# A nanobody against carboxymuconolactone decarboxylase

A proline sits beside a glycine in a helix of carboxymuconolactone decarboxylase from Corynebacterium diphtheriae. Its rigid ring, next to a residue with no side chain, is a landmark of the site our nanobody faces.

Target sequence: MSLHTRGLAPEFAELFARFADREVLERAQLDKETTDIVTLASLLGCGGIDEFRLRLPDVDPTLAREVTYQATAYLGIGRTRAFHQALVDAYGADEEERGTVTPETRRAAGTAKQVAYFGEQMADFWQASDINYLLAANCFGDYYTRAGLSDAARELATFFYLVAQGGVDGPAIAHAGANMNLGATREYLERCVLVMVPLVGYPRSLAALAAIKNAAESRNS

Starting nanobody: EVQLVESGGGVVQPGRSLRLSCAASGFTLSNFVMHWVRQAPGKGLEWIGNIMWGGITNYNPSLKSLVTISRDDSTNTLYLQMNSLRAEDTAIYYCARSIFGMGKNLDDKNISWGKGTLVTVSS

A model of the two together, with the target as the first chain:
Amino acid sequence: MSLHTRGLAPEFAELFARFADREVLERAQLDKETTDIVTLASLLGCGGIDEFRLRLPDVDPTLAREVTYQATAYLGIGRTRAFHQALVDAYGADEEERGTVTPETRRAAGTAKQVAYFGEQMADFWQASDINYLLAANCFGDYYTRAGLSDAARELATFFYLVAQGGVDGPAIAHAGANMNLGATREYLERCVLVMVPLVGYPRSLAALAAIKNAAESRNS
Amino acid sequence: EVQLVESGGGVVQPGRSLRLSCAASGFTLSNFVMHWVRQAPGKGLEWIGNIMWGGITNYNPSLKSLVTISRDDSTNTLYLQMNSLRAEDTAIYYCARSIFGMGKNLDDKNISWGKGTLVTVSS
């Protein structure tokens, strides 16, 4: 009986574990790091704090911390505060400093990430409005520049915050596209969505597949 | 199938206003970044501006005071409002769709284009 079935009735626990811990993972054929990113990002997105806590003992602390810190930009502190506490409860306070920017450098560094992920059309994005400035300086500058996760891992996490949250199809399509710009195939992202199914259910998972399809088809030429 | 059909072009006197429409089909307009771009006779493409998901608009600084981009999600239609038209605004006006930000790089393979509508500003 895995940690994932604690607190479930015996028959249901076996049913769920057979699906979530065996069938899904066998079909997904993903390494542990990718599976953990998708799992934690999906639970953050859907507000699954109890399930998140149950999984932390099996996840690398730096991965869990960085996925959770970055989620704050997409979900807000209001939805993520309990998850931050769960990290402290499981691992203790994070005493490592992984930031790489200063107040003077964060906006330019964030713009460089936006260009790397979305293309040169993002170079002046920060100038268009206060919210666009904050997206460049804070979201991409303060979070995506941190050590501990690769660009690919950070964009994978972001896609799953969005699709697990639901209701943000435009941003989800854009970030599926960013994942593809960083080397992910449509088929790889679809395999990642399988991991999401037992965590958020079929409707949001089907919407995630639709976002991937839309991004992939927009890139055909 | 993705289709973008511009309309509302024609001959208009200087100083007047004109509203162009872009009817979108095959996709939900509000899930993408939608752009207006124009090409004056003998000139290159000039990006006018865009509207992103969530309704955020961005404009070419040289045109910012003269244009407004909006959309109607219930009819899946994009609009360009142009005011105080000048002879130099004579151009073919295109709507375009992308999945990313500003769209200043107009040769990106991720952009779907309409066929354009001609606006002639002439006294």

Every structure and binding outcome here is computed, not measured. Numbering runs sequentially along each chain and follows no antibody scheme. Each mutant is made from, and compared with, the best nanobody so far, called the working design.

## I99V

The binder's Ile99, in CDR3, rests against target Ile173 and Ala215. Here I99V lowers predicted binding, so isoleucine stays. The mutant has no reliable pose, but valine is one carbon shorter and may fill this nonpolar patch less well.

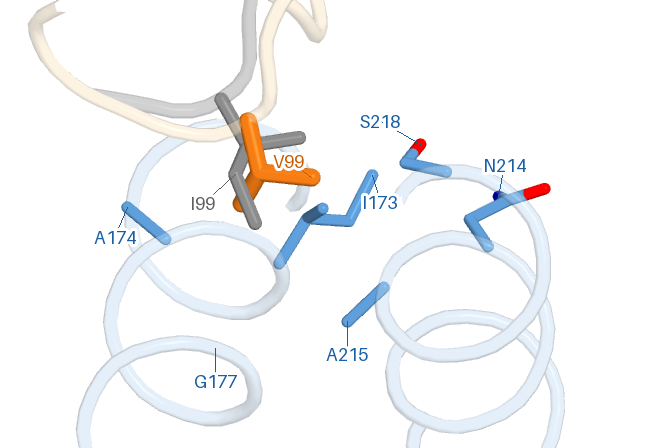
I99V near target Ile173 and Ala215, with the old side chain gray, the new one orange and target residues blue. These views use one predicted model apiece and draw its polar contacts as dashes; the discussion ignores those that don't recur across predictions.

## W53H and G103R

Trp53 in CDR2 covers target Gly170, Pro171 and Ala174, while Gly103 in CDR3 grazes target Gln121. Predicted affinity for this mutant goes down sharply. No dependable complex emerges. Histidine may cover the proline patch poorly, or arginine may crowd the loop.

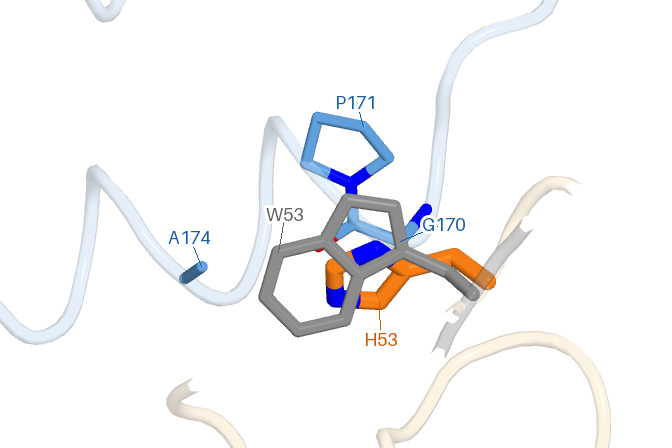
W53H beside target Gly170, Pro171 and Ala174.

## I56F and N110W

Ile56 in CDR2 just reaches target Asn132, and Asn110 in CDR3 leans on target Arg219. Modelled binding with I56F and N110W improves, and both enter the working design.

Phe56 meets target Ser129 and Ile131. Trp110 spreads across target Gly177, Met180, Asn181, Ser218 and Arg219, hydrogen bonding to Asn181. Elsewhere, the binder's Ile111 backbone gains a hydrogen bond to target Asn220, while its Asn31 and Phe32 leave target Asp169 and Asn214, respectively. The larger rings probably bury more surface, though their contributions cannot be separated here.

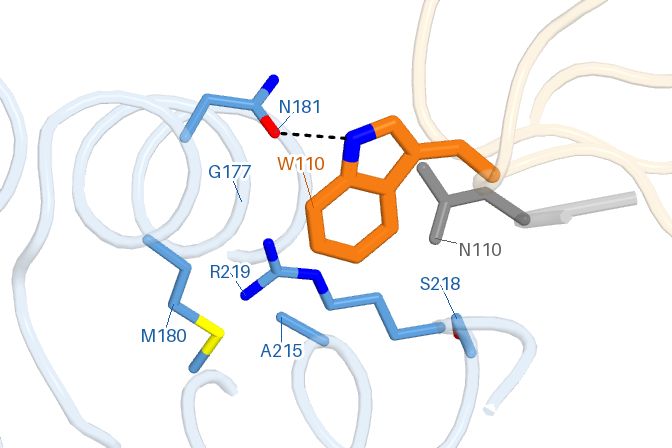
N110W among target Gly177, Met180, Asn181, Ser218 and Arg219.

## W53Y and R97Y

The binder's Trp53 covers the proline patch, and Arg97 in CDR3 hydrogen bonds to target Ser218. Against the target, this form is predicted to perform far worse than the working design. Its placement is uncertain. Tyrosine may lack either the breadth of tryptophan or the flexible reach of arginine.

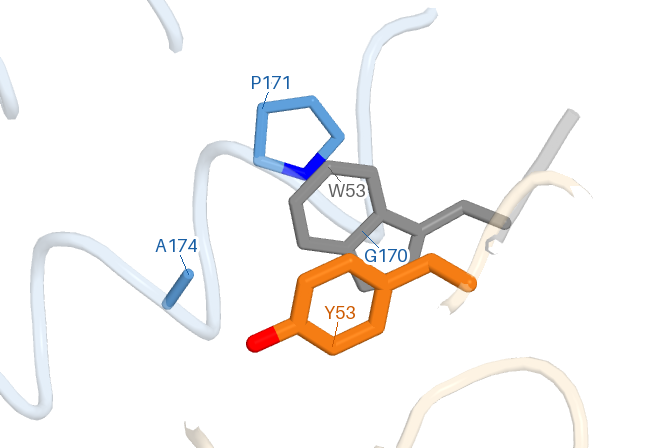
W53Y beside target Gly170, Pro171 and Ala174.

## N31K and K109A

Asn31 in CDR1 touches target Ile173. Lys109 in CDR3 lies against target Arg219, despite their like charges, and makes backbone hydrogen bonds with target Asn220. Here N31K with K109A greatly lowers computed binding. No trustworthy pose remains. Lost packing from the long side chain at 109 is one possible cause.

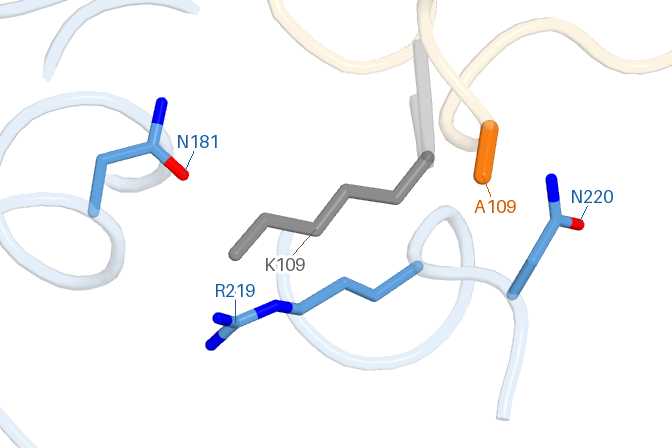
K109A, overlaid on the earlier pose, near target Asn181, Arg219 and Asn220.

## N31F and R97L

The binder's Asn31 contacts target Ile173, and its Arg97 hydrogen bonds to target Ser218. Predicted affinity for this mutant falls steeply. With no settled pose, we can only suggest that phenylalanine is too bulky or leucine too short.

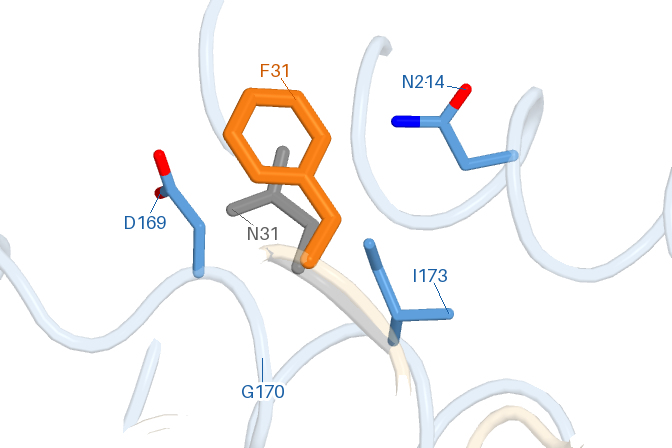
N31F, overlaid on the earlier pose, near target Asp169, Gly170 and Ile173.

## K109Q and W110Y

The binder's Lys109 and Trp110 both meet target Arg219, with the tryptophan extending to target Gly177 and Asn181. Modelled binding with K109Q and W110Y worsens greatly. The new contacts are unresolved. A smaller ring may span less of this surface, but either mutation could be responsible.

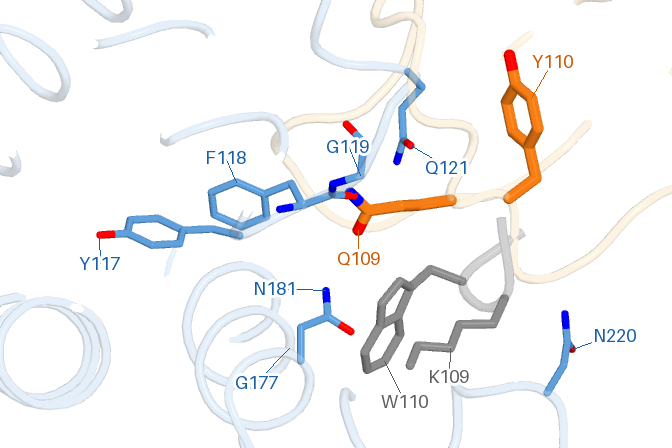
W110Y and K109Q, overlaid on the earlier pose, with target Phe118, Gln121, Asn181 and Asn220.

## D108T and W110E

Asp108 in CDR3 brushes target Gln121 and Asn220, while the binder's Trp110 bridges the helices bearing target Asn181 and Ser218. This form is expected to perform far below the working design. It has no credible pose. Glutamate plausibly makes a poor substitute for a broad ring, since burying a charge is costly.

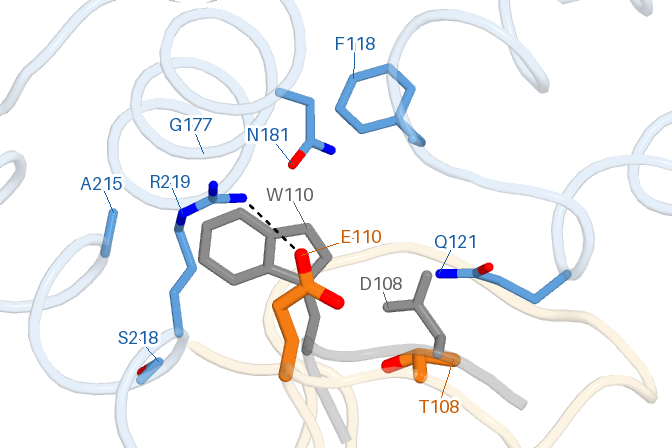
W110E and D108T with target Gln121, Asn181, Ser218 and Arg219.

## W110H

Only the binder's Trp110 changes, with its wide footprint and hydrogen bond to target Asn181. Here W110H sharply lowers predicted binding, and the mutant cannot be placed reliably. Histidine is also aromatic and can donate a hydrogen bond, so tryptophan's size and nonpolar area probably matter.

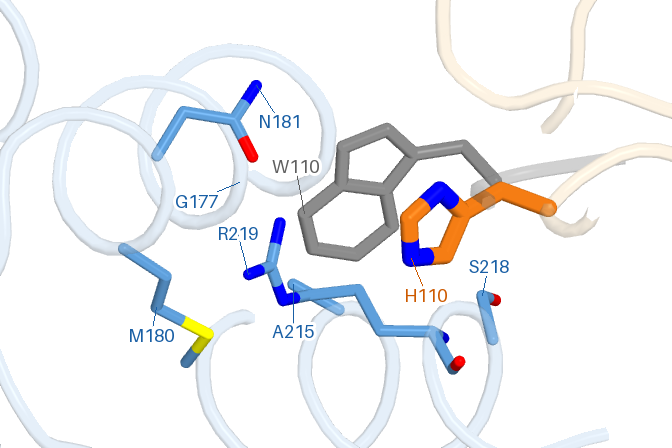
W110H among target Gly177, Met180, Asn181 and Arg219.

## I99E and G103R

The binder's Ile99 now contacts target Ile173 and Ala174, and its Gly103 shares a backbone hydrogen bond with target Gln121. Predicted affinity for this mutant drops steeply. No clear pose forms. Glutamate may bring charge into a nonpolar patch, or arginine may disturb a backbone shape that glycine permits.

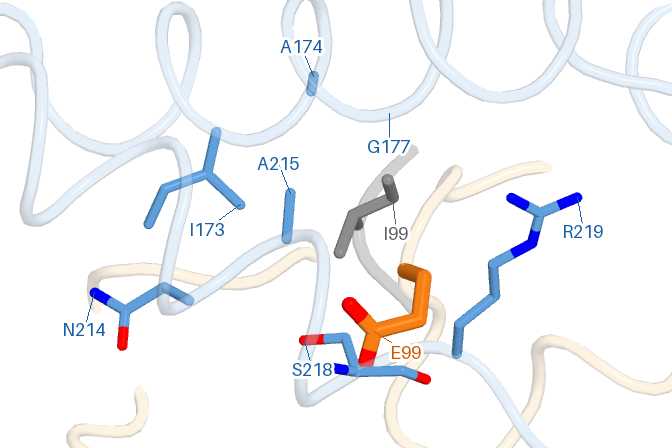
I99E, overlaid on the earlier pose, near target Ile173, Ala174 and Ala215.

## G101A

Gly101 in CDR3 lightly touches target Gln121 and Met122. Computed binding with G101A worsens greatly. Alanine gains contact with target Phe125, but the binder's Asn58 loses its hydrogen bond to target Asn132. One added methyl group may shift the loop enough to cost more than the new contact repays.

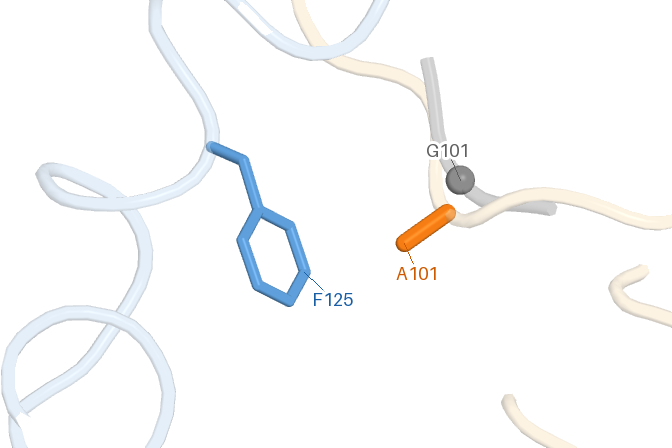
G101A beside target Phe125.

## K109Q

The binder's Lys109 runs alongside target Arg219 and bonds through its backbone to target Asn220. Against the target, the K109Q form is predicted to perform far worse than the working design. Its pose is undetermined, so contacts do not explain the loss. Removing a like charge seems attractive, but lysine may contribute packing or loop shape that outweighs the repulsion.

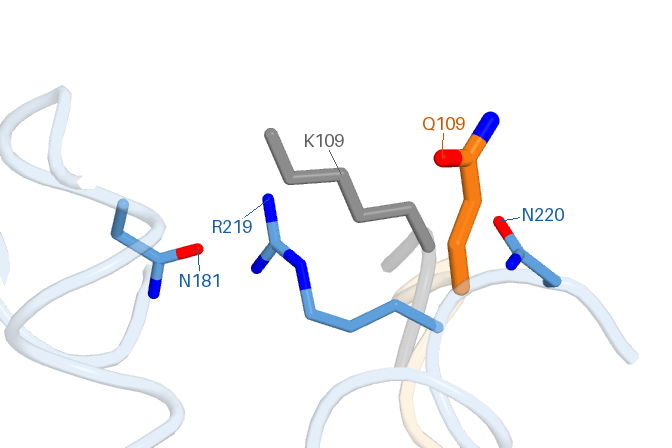
K109Q near target Asn181, Arg219 and Asn220.

## W53L and F56N

In CDR2, Trp53 covers the proline patch and Phe56 meets target Ser129 and Ile131. Here W53L with F56N greatly lowers expected binding. No convincing complex results, perhaps because the loop gives up two aromatic surfaces at once.

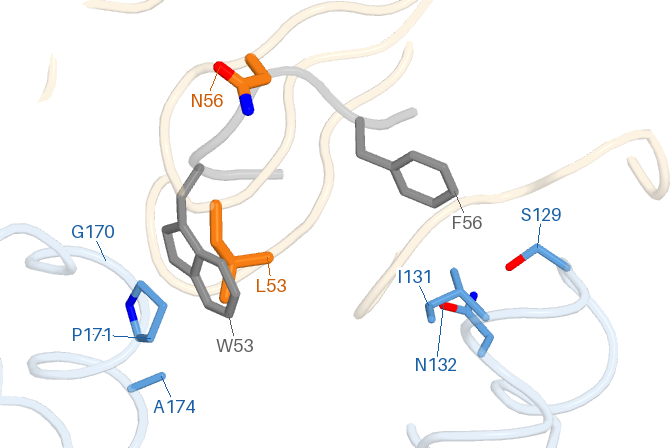
W53L and F56N with target Ser129, Ile131, Gly170 and Pro171.

## N31F and F100G

The binder's Asn31 touches target Ile173, and Phe100 in CDR3 sits against target Phe118 and Ala174. Predicted affinity for this mutant goes down sharply. The pose is unreliable. Glycine probably leaves a nonpolar gap and loosens the loop, although Phe31 may also contribute.

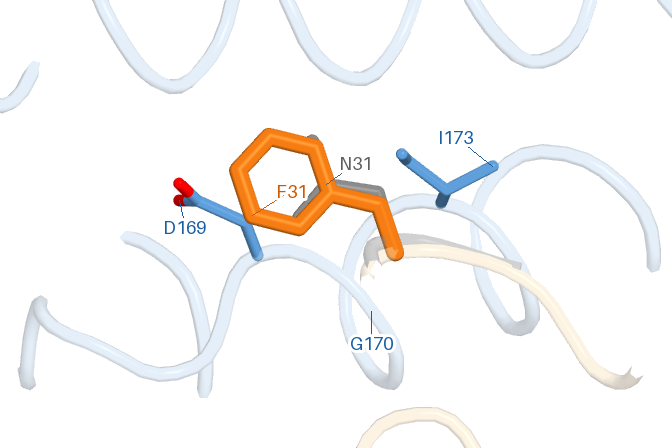
N31F, overlaid on the earlier pose, beside target Asp169, Gly170 and Ile173.

## N105Y

Asn105 in CDR3 skims target Glu120 and Gln121. Modelled binding with N105Y improves, and the mutation is carried forward. Tyrosine makes no consistent target contact in this mutant, while the binder's Phe32 regains target Asn214. The contacts offer no direct explanation, though an effect on loop shape is possible.

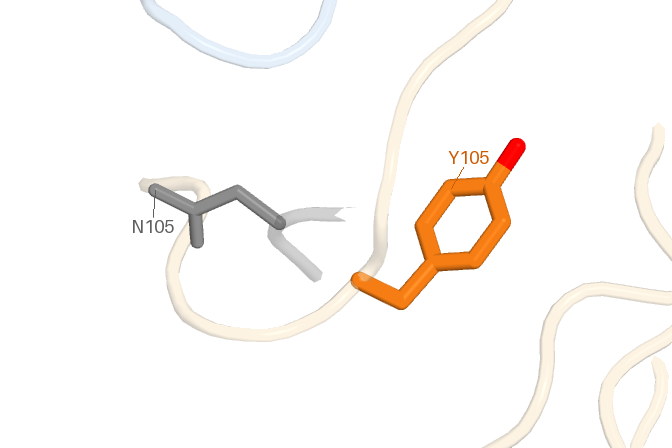
N105Y, with the old binder overlaid on the new pose and no target residue close enough to draw.

## N31L and F100M

The binder's Asn31 touches target Ile173, and its Phe100 now meets target Phe118, Ala174 and Gly177. This form is predicted to perform better than the working design, and replaces it.

Leu31 contacts target Asp169 and Ile173, and Met100 contacts target Phe118 and Met122. The binder's Met52 picks up target Phe125, its Ile99 trades target Ile173 for Gly177, and its Arg97 now rests on target Ser218 without the hydrogen bond. Leucine may suit its nonpolar neighbor, and flexible methionine may fit more easily than a ring, but neither is tested alone.

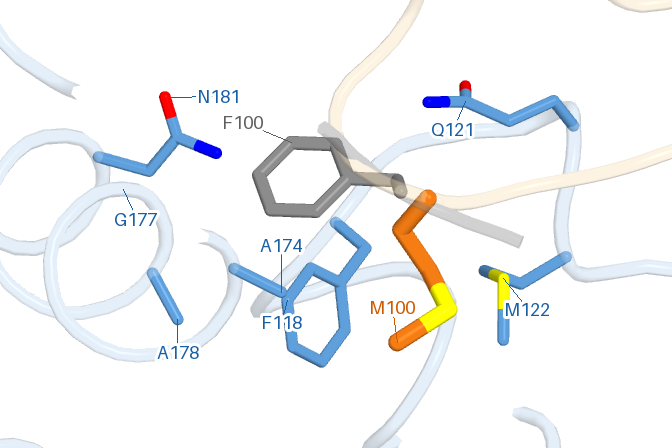
F100M among target Phe118, Met122, Ala174 and Gly177.

## W53L and Y105F

The binder's Trp53 still covers the proline patch. Its Tyr105 now lies against target Glu120 and Gln121, sharing a backbone hydrogen bond with the latter. Here W53L with Y105F sharply lowers predicted binding, leaving no dependable pose. Leucine may be too small for the patch, though the lost tyrosine hydroxyl could also matter.

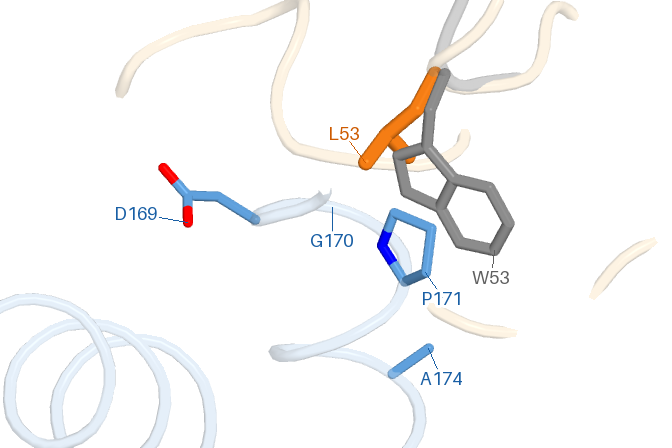
W53L, overlaid on the earlier pose, near target Gly170, Pro171 and Ala174.

## What this target wants

The best design carries N31L, I56F, F100M, N105Y and N110W. It is predicted to bind far better than the starting nanobody, with a confidently modelled interface.

Final sequence: EVQLVESGGGVVQPGRSLRLSCAASGFTLSLFVMHWVRQAPGKGLEWIGNIMWGGFTNYNPSLKSLVTISRDDSTNTLYLQMNSLRAEDTAIYYCARSIMGMGKYLDDKWISWGKGTLVTVSS

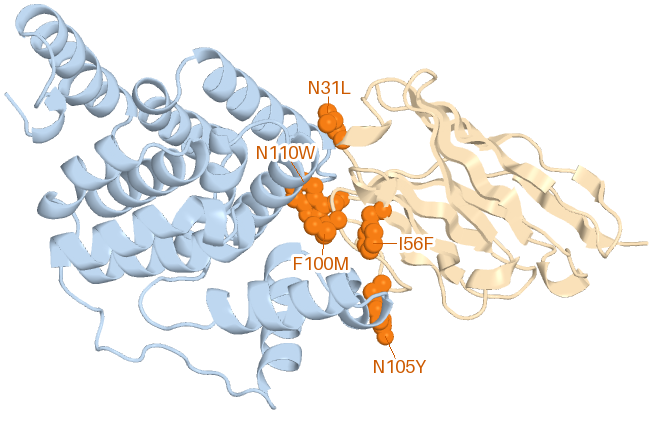
The whole final complex, with the target pale blue, the binder pale orange and side chains that differ from the start as orange spheres.

The predictions favor broad nonpolar coverage of the target's helices. The clearest case is the binder's Trp110, which spans the surface from target Gly177 to Arg219 and hydrogen bonds to Asn181. Binder Trp53 over target Pro171 also appears important, although it is only ever replaced alongside another mutation.

Around these, the favored binder has isoleucine at 99 against target Ala174 and Gly177, and tyrosine at 105 near target Gln121. Paired mutations support phenylalanine at 56 by target Ile131, leucine at 31 by target Ile173, and methionine at 100 against target Phe118 and Met122.

The predictions also favor keeping the binder's Gly101 and Lys109 and, less certainly, its Arg97 and Gly103. They argue against smaller rings at 53 or 110, shorter or acidic side chains at 99 or 110, and removing Lys109 merely because a like charge lies nearby.